Biochemist: The target is a bifunctional deaminase-reductase C-terminal domain-containing protein from Bacilli, possibly just one domain of it. Its sequence is: MNKPYRVICHMGMSIDGRVAGAFLGSQQFGPYGKAYEETLQAYASDNWICGRVTFEEHITFGNKADLSAYPEEAIPGEDYLHPAAFSSYAIAVDPEGKLGWQTNVIGDEYPERKGDHIVAILSEAVSDRHLAHLREIGVSYLFAGESKPLSMKVALDKLHKHFGIETFMLLGGGFVNGAFASEGLVDEISLIIAPLVEGVSNSVSLFEYGNSLDQSIRQFRLDKFERIGPDGIRLTYLSNRDA

The starting design is a 65-residue minibinder: GPEKTVMAVAGKLSKKEQEQFKRLLRENPDSAEDIINSIYYVFRTPGPRSAMQAIRQQIAVFLNQ

Modelled complex:
């Protein structure tokens, strides 16, 4: 089935397929971090998806909303859209409503993305107090299921319908990548492979299906590959649309 | 760019750590870009390691040279 949008998973990884760990902060990874950023900019897409942990670690810094400030009132069980128009979106997959947003746009904590409107992808199990908080600060939110696991297809369809987004940069981590891949939603895989071995047992890999309902193997076709510097590799895989 | 973002993350560390990181970059001009780009990647990707932890690790390496 042709969908009206494209999902591009863009990740850096080690030779042994890891996307998290100490090797990422090492000086030896630096040239590959640079190549990752250059490649990301070449896609020219302003709309990005990450899981809760990325936003919690780097954007909200573990902040929690003071929900006691909100009465226990029923909030309509419908999506909420900020009334203003935006040109770019930061999309957080947060099924349980754990992110403590303070604003409705990315700010100075991430200068390259400053001004991106925040859209939360939630389950319907999130408390009415949390929804009241999001409505007050103007964070848009979309429901993608009654509970975990969410439907990433429903999320993408709504994001396209409500915001006109046609290209989504799926930037990790491995579990959110896996949620999209398990539903067959990833159209392109863009990899920066650093010439490093992490070697840690049970470290997070590029795609982690976890407890996703669909555990199907997903097949891709090699589109291009090229050397990065002396020892790194850039690869592009495309979904097998004709299979 | 990457430097602006990494310095913003460094700004959330203690004043002592901020000065140590600035000194690290100033005293290692040939490595500074690679250090910045690796920390920036940590900032951009989810995982158990935060960009602040990555900066602290670089400071520790620098101070033990």
């Amino acid at each position: 089935m042709n969908k009206p949008y494209r999902v591009i998973c863009h990740m850096g990884m080690s030779i042994d397929g890891r996307v998290a760990g100490a090797f990422l902060g090492s000086q030896q990874f630096g040239p590959y971090g640079k190549a990752y950023e250059e490649t990301l900019q070449a896609y020219a897409s302003d709309n990005w998806i990450c899981g809760r942990v990325t936003f919690e670690e780097h954007i909200t810094f573990g902040n929690k909303a003071d929900l006691s400030a909100y009465p226990e009132e029923a909030i309509p069980g419908e999506d909420y859209l900020h009334p203003a128009a935006f040109s770019s979106y930061a999309i957080a997959v947060d099924p349980e409503g754990k992110l403590g947003w303070q604003t409705n746009v990315i700010g100075d904590e991430y200068p390259e993305r400053k001004g991106d409107h925040i859209v939360a992808i939630l389950s319907e199990a999130v408390s009415d107090r949390h929804l009241a908080h999001l409505r007050e600060i103007g964070v848009s939110y979309l429901f993608a299921g009654e509970s975990k696991p969410l439907s990433m297809k429903v999320a993408l369809d709504k994001l396209h319908k409500h915001f006109g987004i046609e290209t989504f940069m799926l930037l990790g981590g491995g579990f959110v990548n896996g949620a999209f891949a398990s539903e067959g939603l990833v159209d392109e895989i863009s990899l920066i492979i650093a010439p490093l071995v992490e070697g840690v047992s049970n470290s997070v890999s590029l795609f982690e299906y976890g407890n996703s309902l669909d555990q199907s193997i997903r097949q891709f076709r090699l589109d291009k590959f090229e050397r990065i510097g002396p020892d790194g590799i850039r690869l592009t895989y495309l979904s097998n649309r004709d299979a | 760019g990457p430097e602006k973002t990494v310095m913003a993350v460094a700004g959330k560390l203690s004043k002592k750590e901020q000065e140590q990181f600035k000194r690290l970059l100033r005293e290692n001009p040939d490595s500074a870009e690679d250090i910045i780009n690796s920390i920036y990647y940590v900032f951009r990707t989810p995982g158990p390691r935060s960009a602040m932890q990555a900066i602290r690790q670089q400071i520790a390496v620098f101070l033990n040279q």

Where does it sit?

Structural biologist: On a patch of target helices and loops that includes hydrophobic Leu24 and Phe29, charged Lys34 and Glu37, His58, and the loop around Tyr110. The binder's third helix makes most of the contacts. Everything said here about structures and binding comes from computed predictions, not measurements.

Biochemist: Let's call the best design at each point the template. What does the swap R44N do?

Structural biologist: It is predicted to destabilize the complex. Arg44, in the binder's third helix, forms a salt bridge with target Glu37 and both hydrogen-bonds to and rests against target Tyr110. Asparagine may be too short to do the same, but the variant cannot be placed reliably.

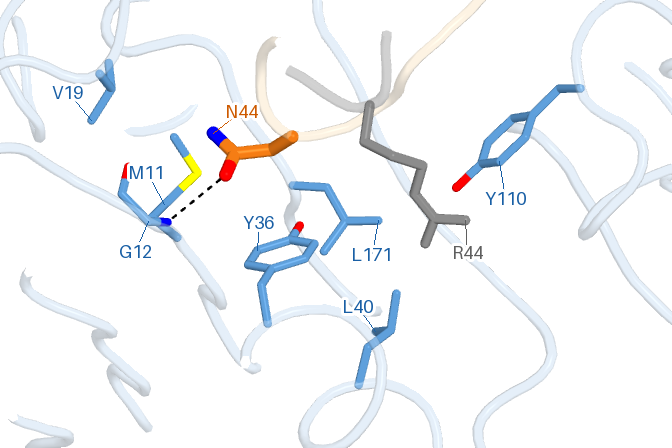
R44N, with the old side chain gray, the new one orange, and target residues including Tyr36, Leu40 and Tyr110 blue. Here and below, any dashes link polar atoms that lie close in one sampled model; the description keeps to bonds found in a majority of the models.

Biochemist: What about Y40R, a turn earlier?

Structural biologist: This too is predicted to destabilize the complex. Binder Tyr40 lies against target Glu37 and Glu112. Arginine might seem suited to those acids, yet no dependable pose emerges, so the ring's flat surface may matter more than charge.

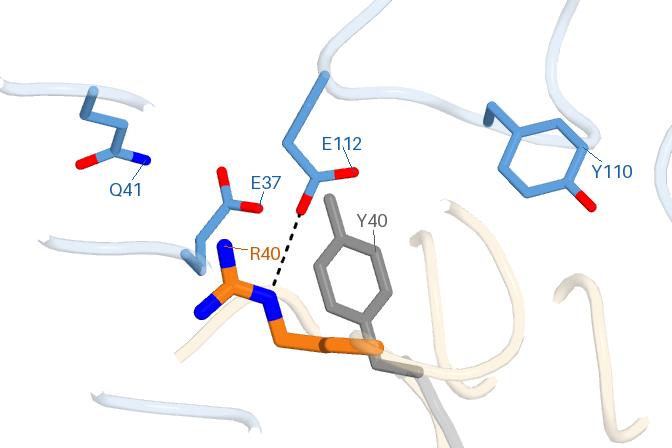
Y40R beside target Glu37, Gln41, Tyr110 and Glu112.

Biochemist: And D34M with Y41S?

Structural biologist: The pair is expected to destabilize the complex, and leaves the pose uncertain. Binder Asp34 touches target Pro31, while binder Tyr41 nestles among target Leu24, Phe29, Gly33 and Tyr36 and hydrogen-bonds to the Gly12 backbone. Serine would presumably leave that pocket empty, though either swap could be responsible.

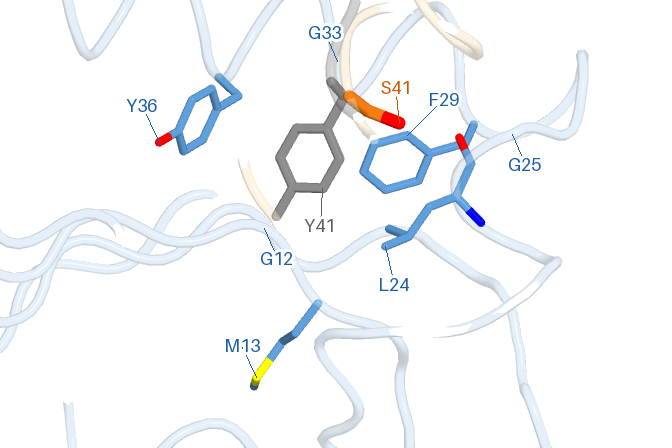
Y41S, with the variant laid onto the earlier design's pose, among target Gly12, Leu24, Phe29 and Tyr36.

Biochemist: How do G1Y and S38I fare together?

Structural biologist: The prediction is a destabilized complex, with no trustworthy placement. The binder's Gly1 backbone hydrogen-bonds to target Glu112, and its Ser38 to the backbone of target Gly25 and Ser26. Isoleucine lacks the hydroxyl and may crowd that close approach, but the terminal tyrosine could also contribute.

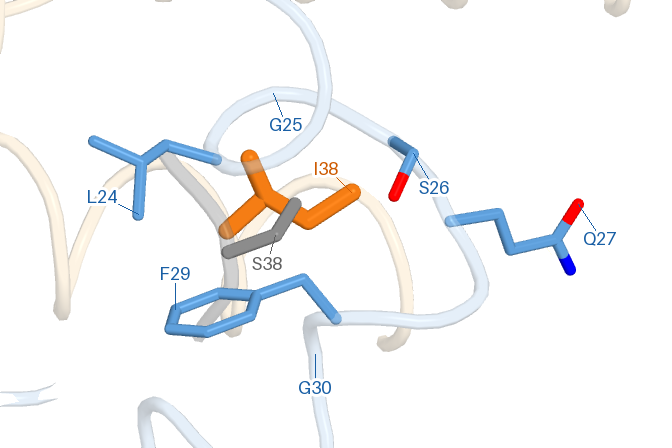
S38I near target Gly25, Ser26 and Phe29.

Biochemist: What happens with K12M, in the first helix?

Structural biologist: It is computed to destabilize the complex, so the starting design remains the template. Binder Lys12 leans on target Phe61. Methionine could plausibly do likewise, and with the variant's pose unresolved, the contacts don't explain the loss.

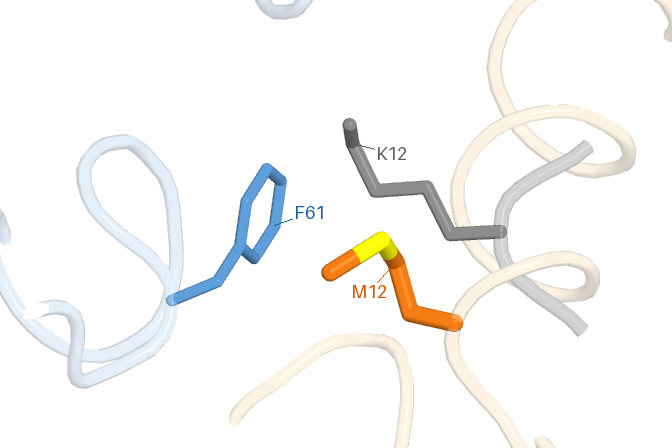
K12M next to target Phe61.

Biochemist: And P46H, at the end of the third helix?

Structural biologist: That is predicted to stabilize the complex greatly, and it becomes the template. The proline sits against target Thr54, Gly172 and Gly173, whereas histidine just grazes target Val19, Ala20, Leu24 and Glu57. Binder Arg44 gains a hydrogen bond from its backbone to target Tyr110 and packing against Glu112, while binder Gly1 loses its hydrogen bond and Tyr41 its packing against target Gly12. Since histidine touches so little, removing proline's backbone constraint may be what lets this segment settle.

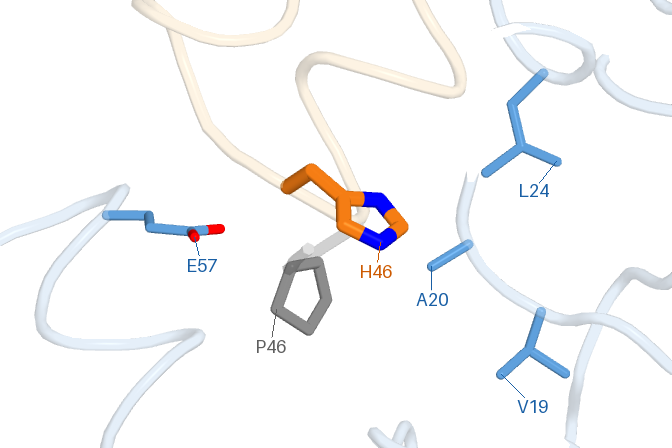
P46H, with the old binder laid onto the new pose, near target Val19, Ala20, Leu24 and Glu57.

Biochemist: From there, what do H46Q and R49K do?

Structural biologist: Predicted stability is about unchanged, and the template stays. Glutamine brushes much the same surface as histidine. In the fourth helix, binder Arg49 rests on target Phe61, whereas lysine only skims target Glu57. Binder Arg44 also gains a backbone hydrogen bond to target His58. Histidine itself seems replaceable.

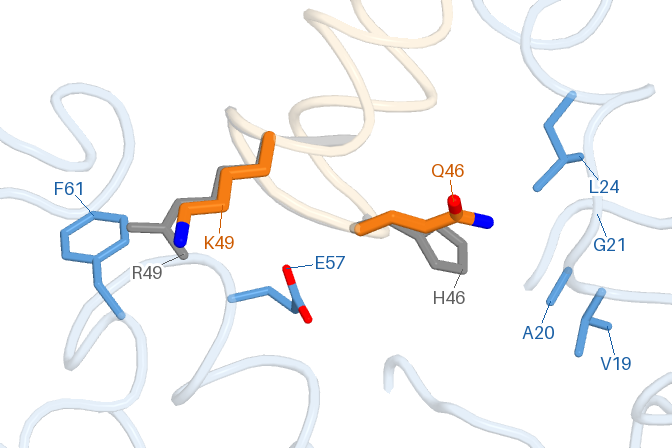
H46Q and R49K with target Val19, Ala20, Leu24, Glu57 and Phe61.

Biochemist: What about D34T combined with R44N?

Structural biologist: They are predicted to destabilize the complex severely. Threonine keeps the contact with target Pro31 but loses the template's contact with Gln27. Asparagine still hydrogen-bonds to target Glu37, but gives up the salt bridge and the packing against Tyr110 and Glu112. Binder Thr5 and Tyr40 also let go of target Glu112. The damage cannot be divided between the swaps.

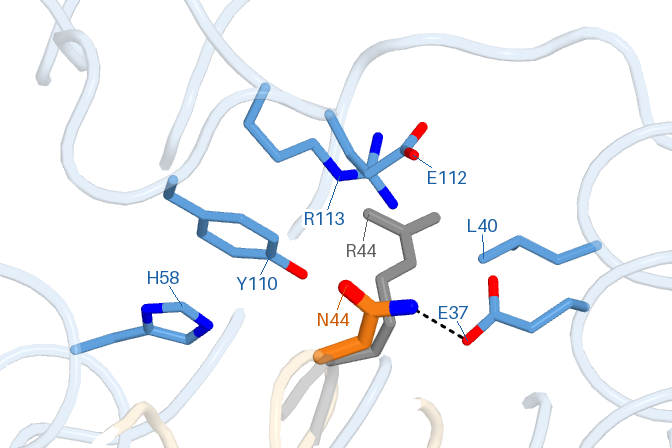
R44N amid target Glu37, His58, Tyr110 and Glu112.

Biochemist: And A54Y, in the fourth helix?

Structural biologist: It is expected to destabilize the complex. Alanine scarcely reaches target Gly25, while tyrosine lies against Ala22 and Gly25 and hydrogen-bonds to the target's Gly21 backbone. These added contacts don't account for the result.

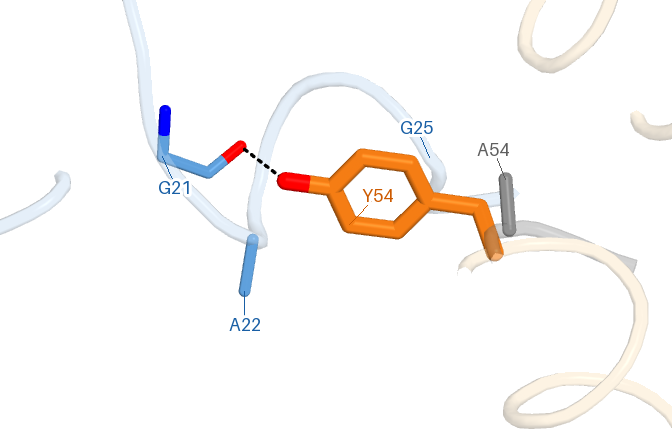
A54Y beside target Gly21, Ala22 and Gly25.

Biochemist: What does D34V do alone?

Structural biologist: A large destabilization is predicted. Valine retains target Pro31, but both it and binder Ser31 lose their packing against target Gln27. Like threonine, valine is beta-branched and a poor fit for a helix. It also lacks aspartate's charge, as do threonine and methionine, so shape or charge could matter.

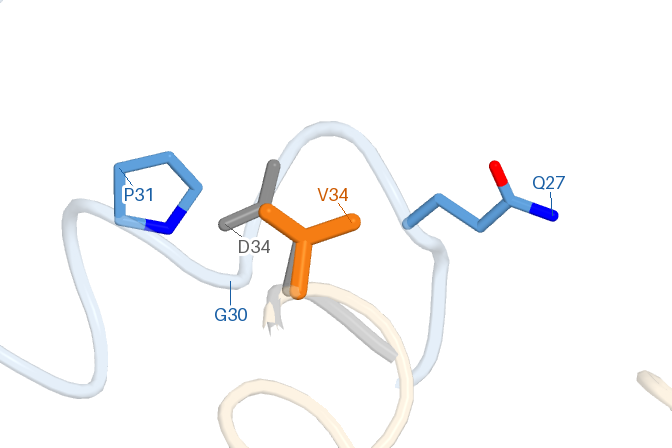
D34V with target Gln27, Gly30 and Pro31.

Biochemist: How about N37W with S50Q?

Structural biologist: Together they are predicted to stabilize the complex, and both enter the template. Binder Trp37 keeps asparagine's contacts with target Gly30 and Lys34 and extends along that helix to Glu37. Binder residue 50 hardly meets target Glu57 either way. The broad indole is a plausible cause, but no variant isolates it.

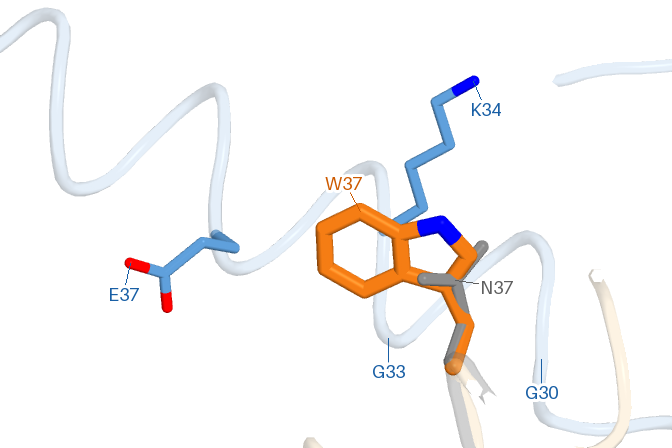
N37W alongside target Gly30, Gly33, Lys34 and Glu37.

Biochemist: And F43Y with R44E?

Structural biologist: The modelled complex is about as stable as before, so neither is kept. Tyrosine preserves phenylalanine's contacts with target His58 and Tyr110 and adds a hydrogen bond to Glu112. Glutamate keeps hold of target Tyr110 and gains a backbone hydrogen bond to His58, but trades the salt bridge for like charges near target Glu37 and Glu112. Binder Tyr40 also loses target Glu112. Gains and losses may cancel.

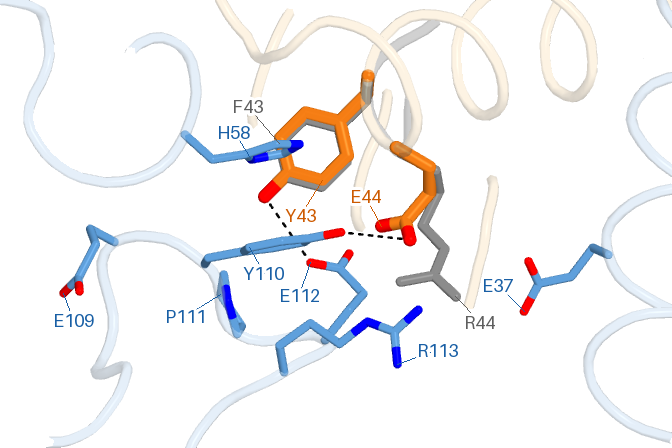
R44E and F43Y among target Glu37, His58, Tyr110 and Glu112.

Biochemist: What about G47N, in the loop after the third helix?

Structural biologist: It is predicted to destabilize the complex sharply. Glycine lightly touches target Glu57 and His58, while asparagine presses against Glu57. The contacts explain little, though the turn may need glycine's small size or backbone freedom.

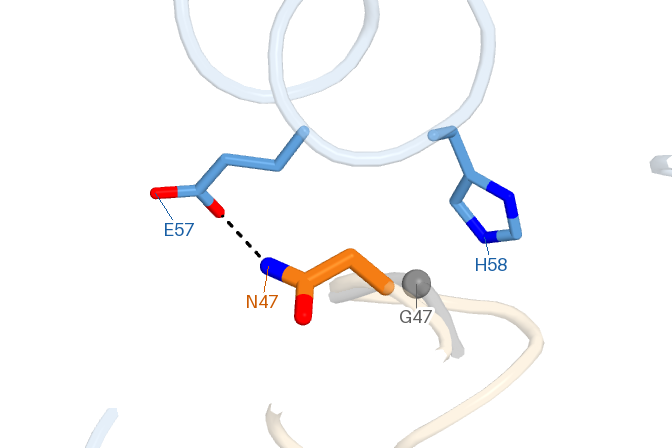
G47N near target Glu57 and His58.

Biochemist: And next door, P48T?

Structural biologist: It makes little difference to predicted stability, and proline stays. Binder Pro48 rests against target His58 and Phe61. Threonine keeps Phe61 and hydrogen-bonds with target His58 and the Glu57 backbone. Binder His46 and Arg49 gain hydrogen bonds too, but such bonds may only repay the cost of displacing water.

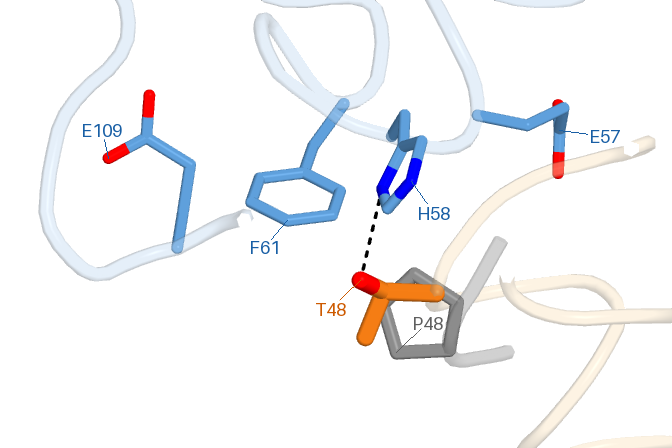
P48T with target Glu57, His58, Phe61 and Glu109.

Biochemist: What does Q58N do in the fourth helix?

Structural biologist: It is predicted to stabilize the complex and is carried forward. Both amides hydrogen-bond to the target's Gly25 backbone. With asparagine, binder Gln57 also bonds to the backbone of target Ala22, and binder Phe62 meets target Gln27. The shorter side chain may draw the helix closer.

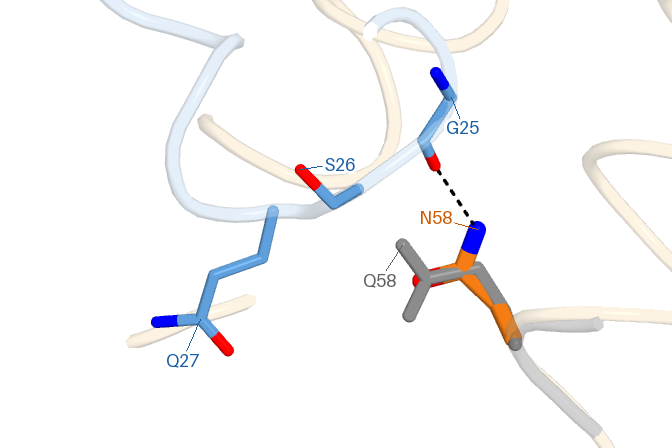
Q58N beside target Gly25, Ser26 and Gln27.

Biochemist: And T45Y with H46Y?

Structural biologist: This variant is expected to destabilize the complex. Binder residue 45 contacts target Tyr36 either way. Binder Tyr46 keeps target Ala20 and adds Leu24 and a hydrogen bond to the Val19 backbone. However, binder Thr5, Ser38 and Tyr40 lose contacts with target Glu112, Phe29 and Glu37, respectively. The added bulk may shift the binder.

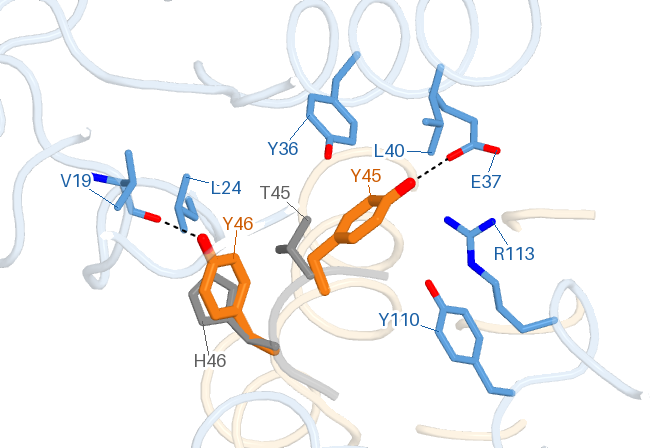
H46Y and T45Y with target residues including Val19, Leu24, Tyr36 and Glu37.

Biochemist: Which design is best overall?

Structural biologist: The one carrying N37W, P46H, S50Q and Q58N. Its interface is confidently modelled, and its complex is predicted to be far more stable than the starting one. Its sequence is: GPEKTVMAVAGKLSKKEQEQFKRLLRENPDSAEDIIWSIYYVFRTHGPRQAMQAIRQNIAVFLNQ

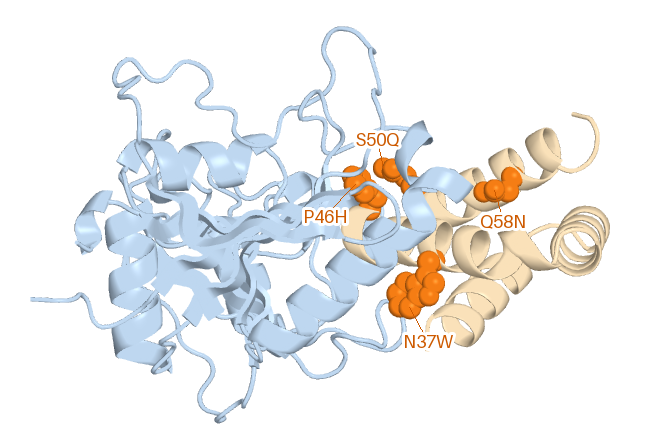
The whole final complex, with the target pale blue, the binder pale orange, and side chains that differ from the start as orange spheres.

Biochemist: So what does this target want from a binder?

Structural biologist: The predictions favor an interface carried by the third helix, with aromatic side chains at binder positions 40, 41 and 43, aspartate at 34 beside target Gln27, and probably a small hydrogen-bonding residue at 38. Tryptophan at 37 is favored, at least alongside glutamine at 50. Position 44 seems to need enough length to lie against target Tyr110: arginine serves, and glutamate is tolerated with tyrosine at 43.

Elsewhere on the binder, they favor lysine at 12, histidine or perhaps glutamine over proline at 46, glycine at 47, and a short amide at 58 facing the target's backbone. They argue against valine at 34, arginine at 40, asparagine at 44 or 47, tyrosine at 54, and paired tyrosines at 45 and 46. Extra local contacts do not guarantee a more stable predicted complex, so judge each swap by the whole interface.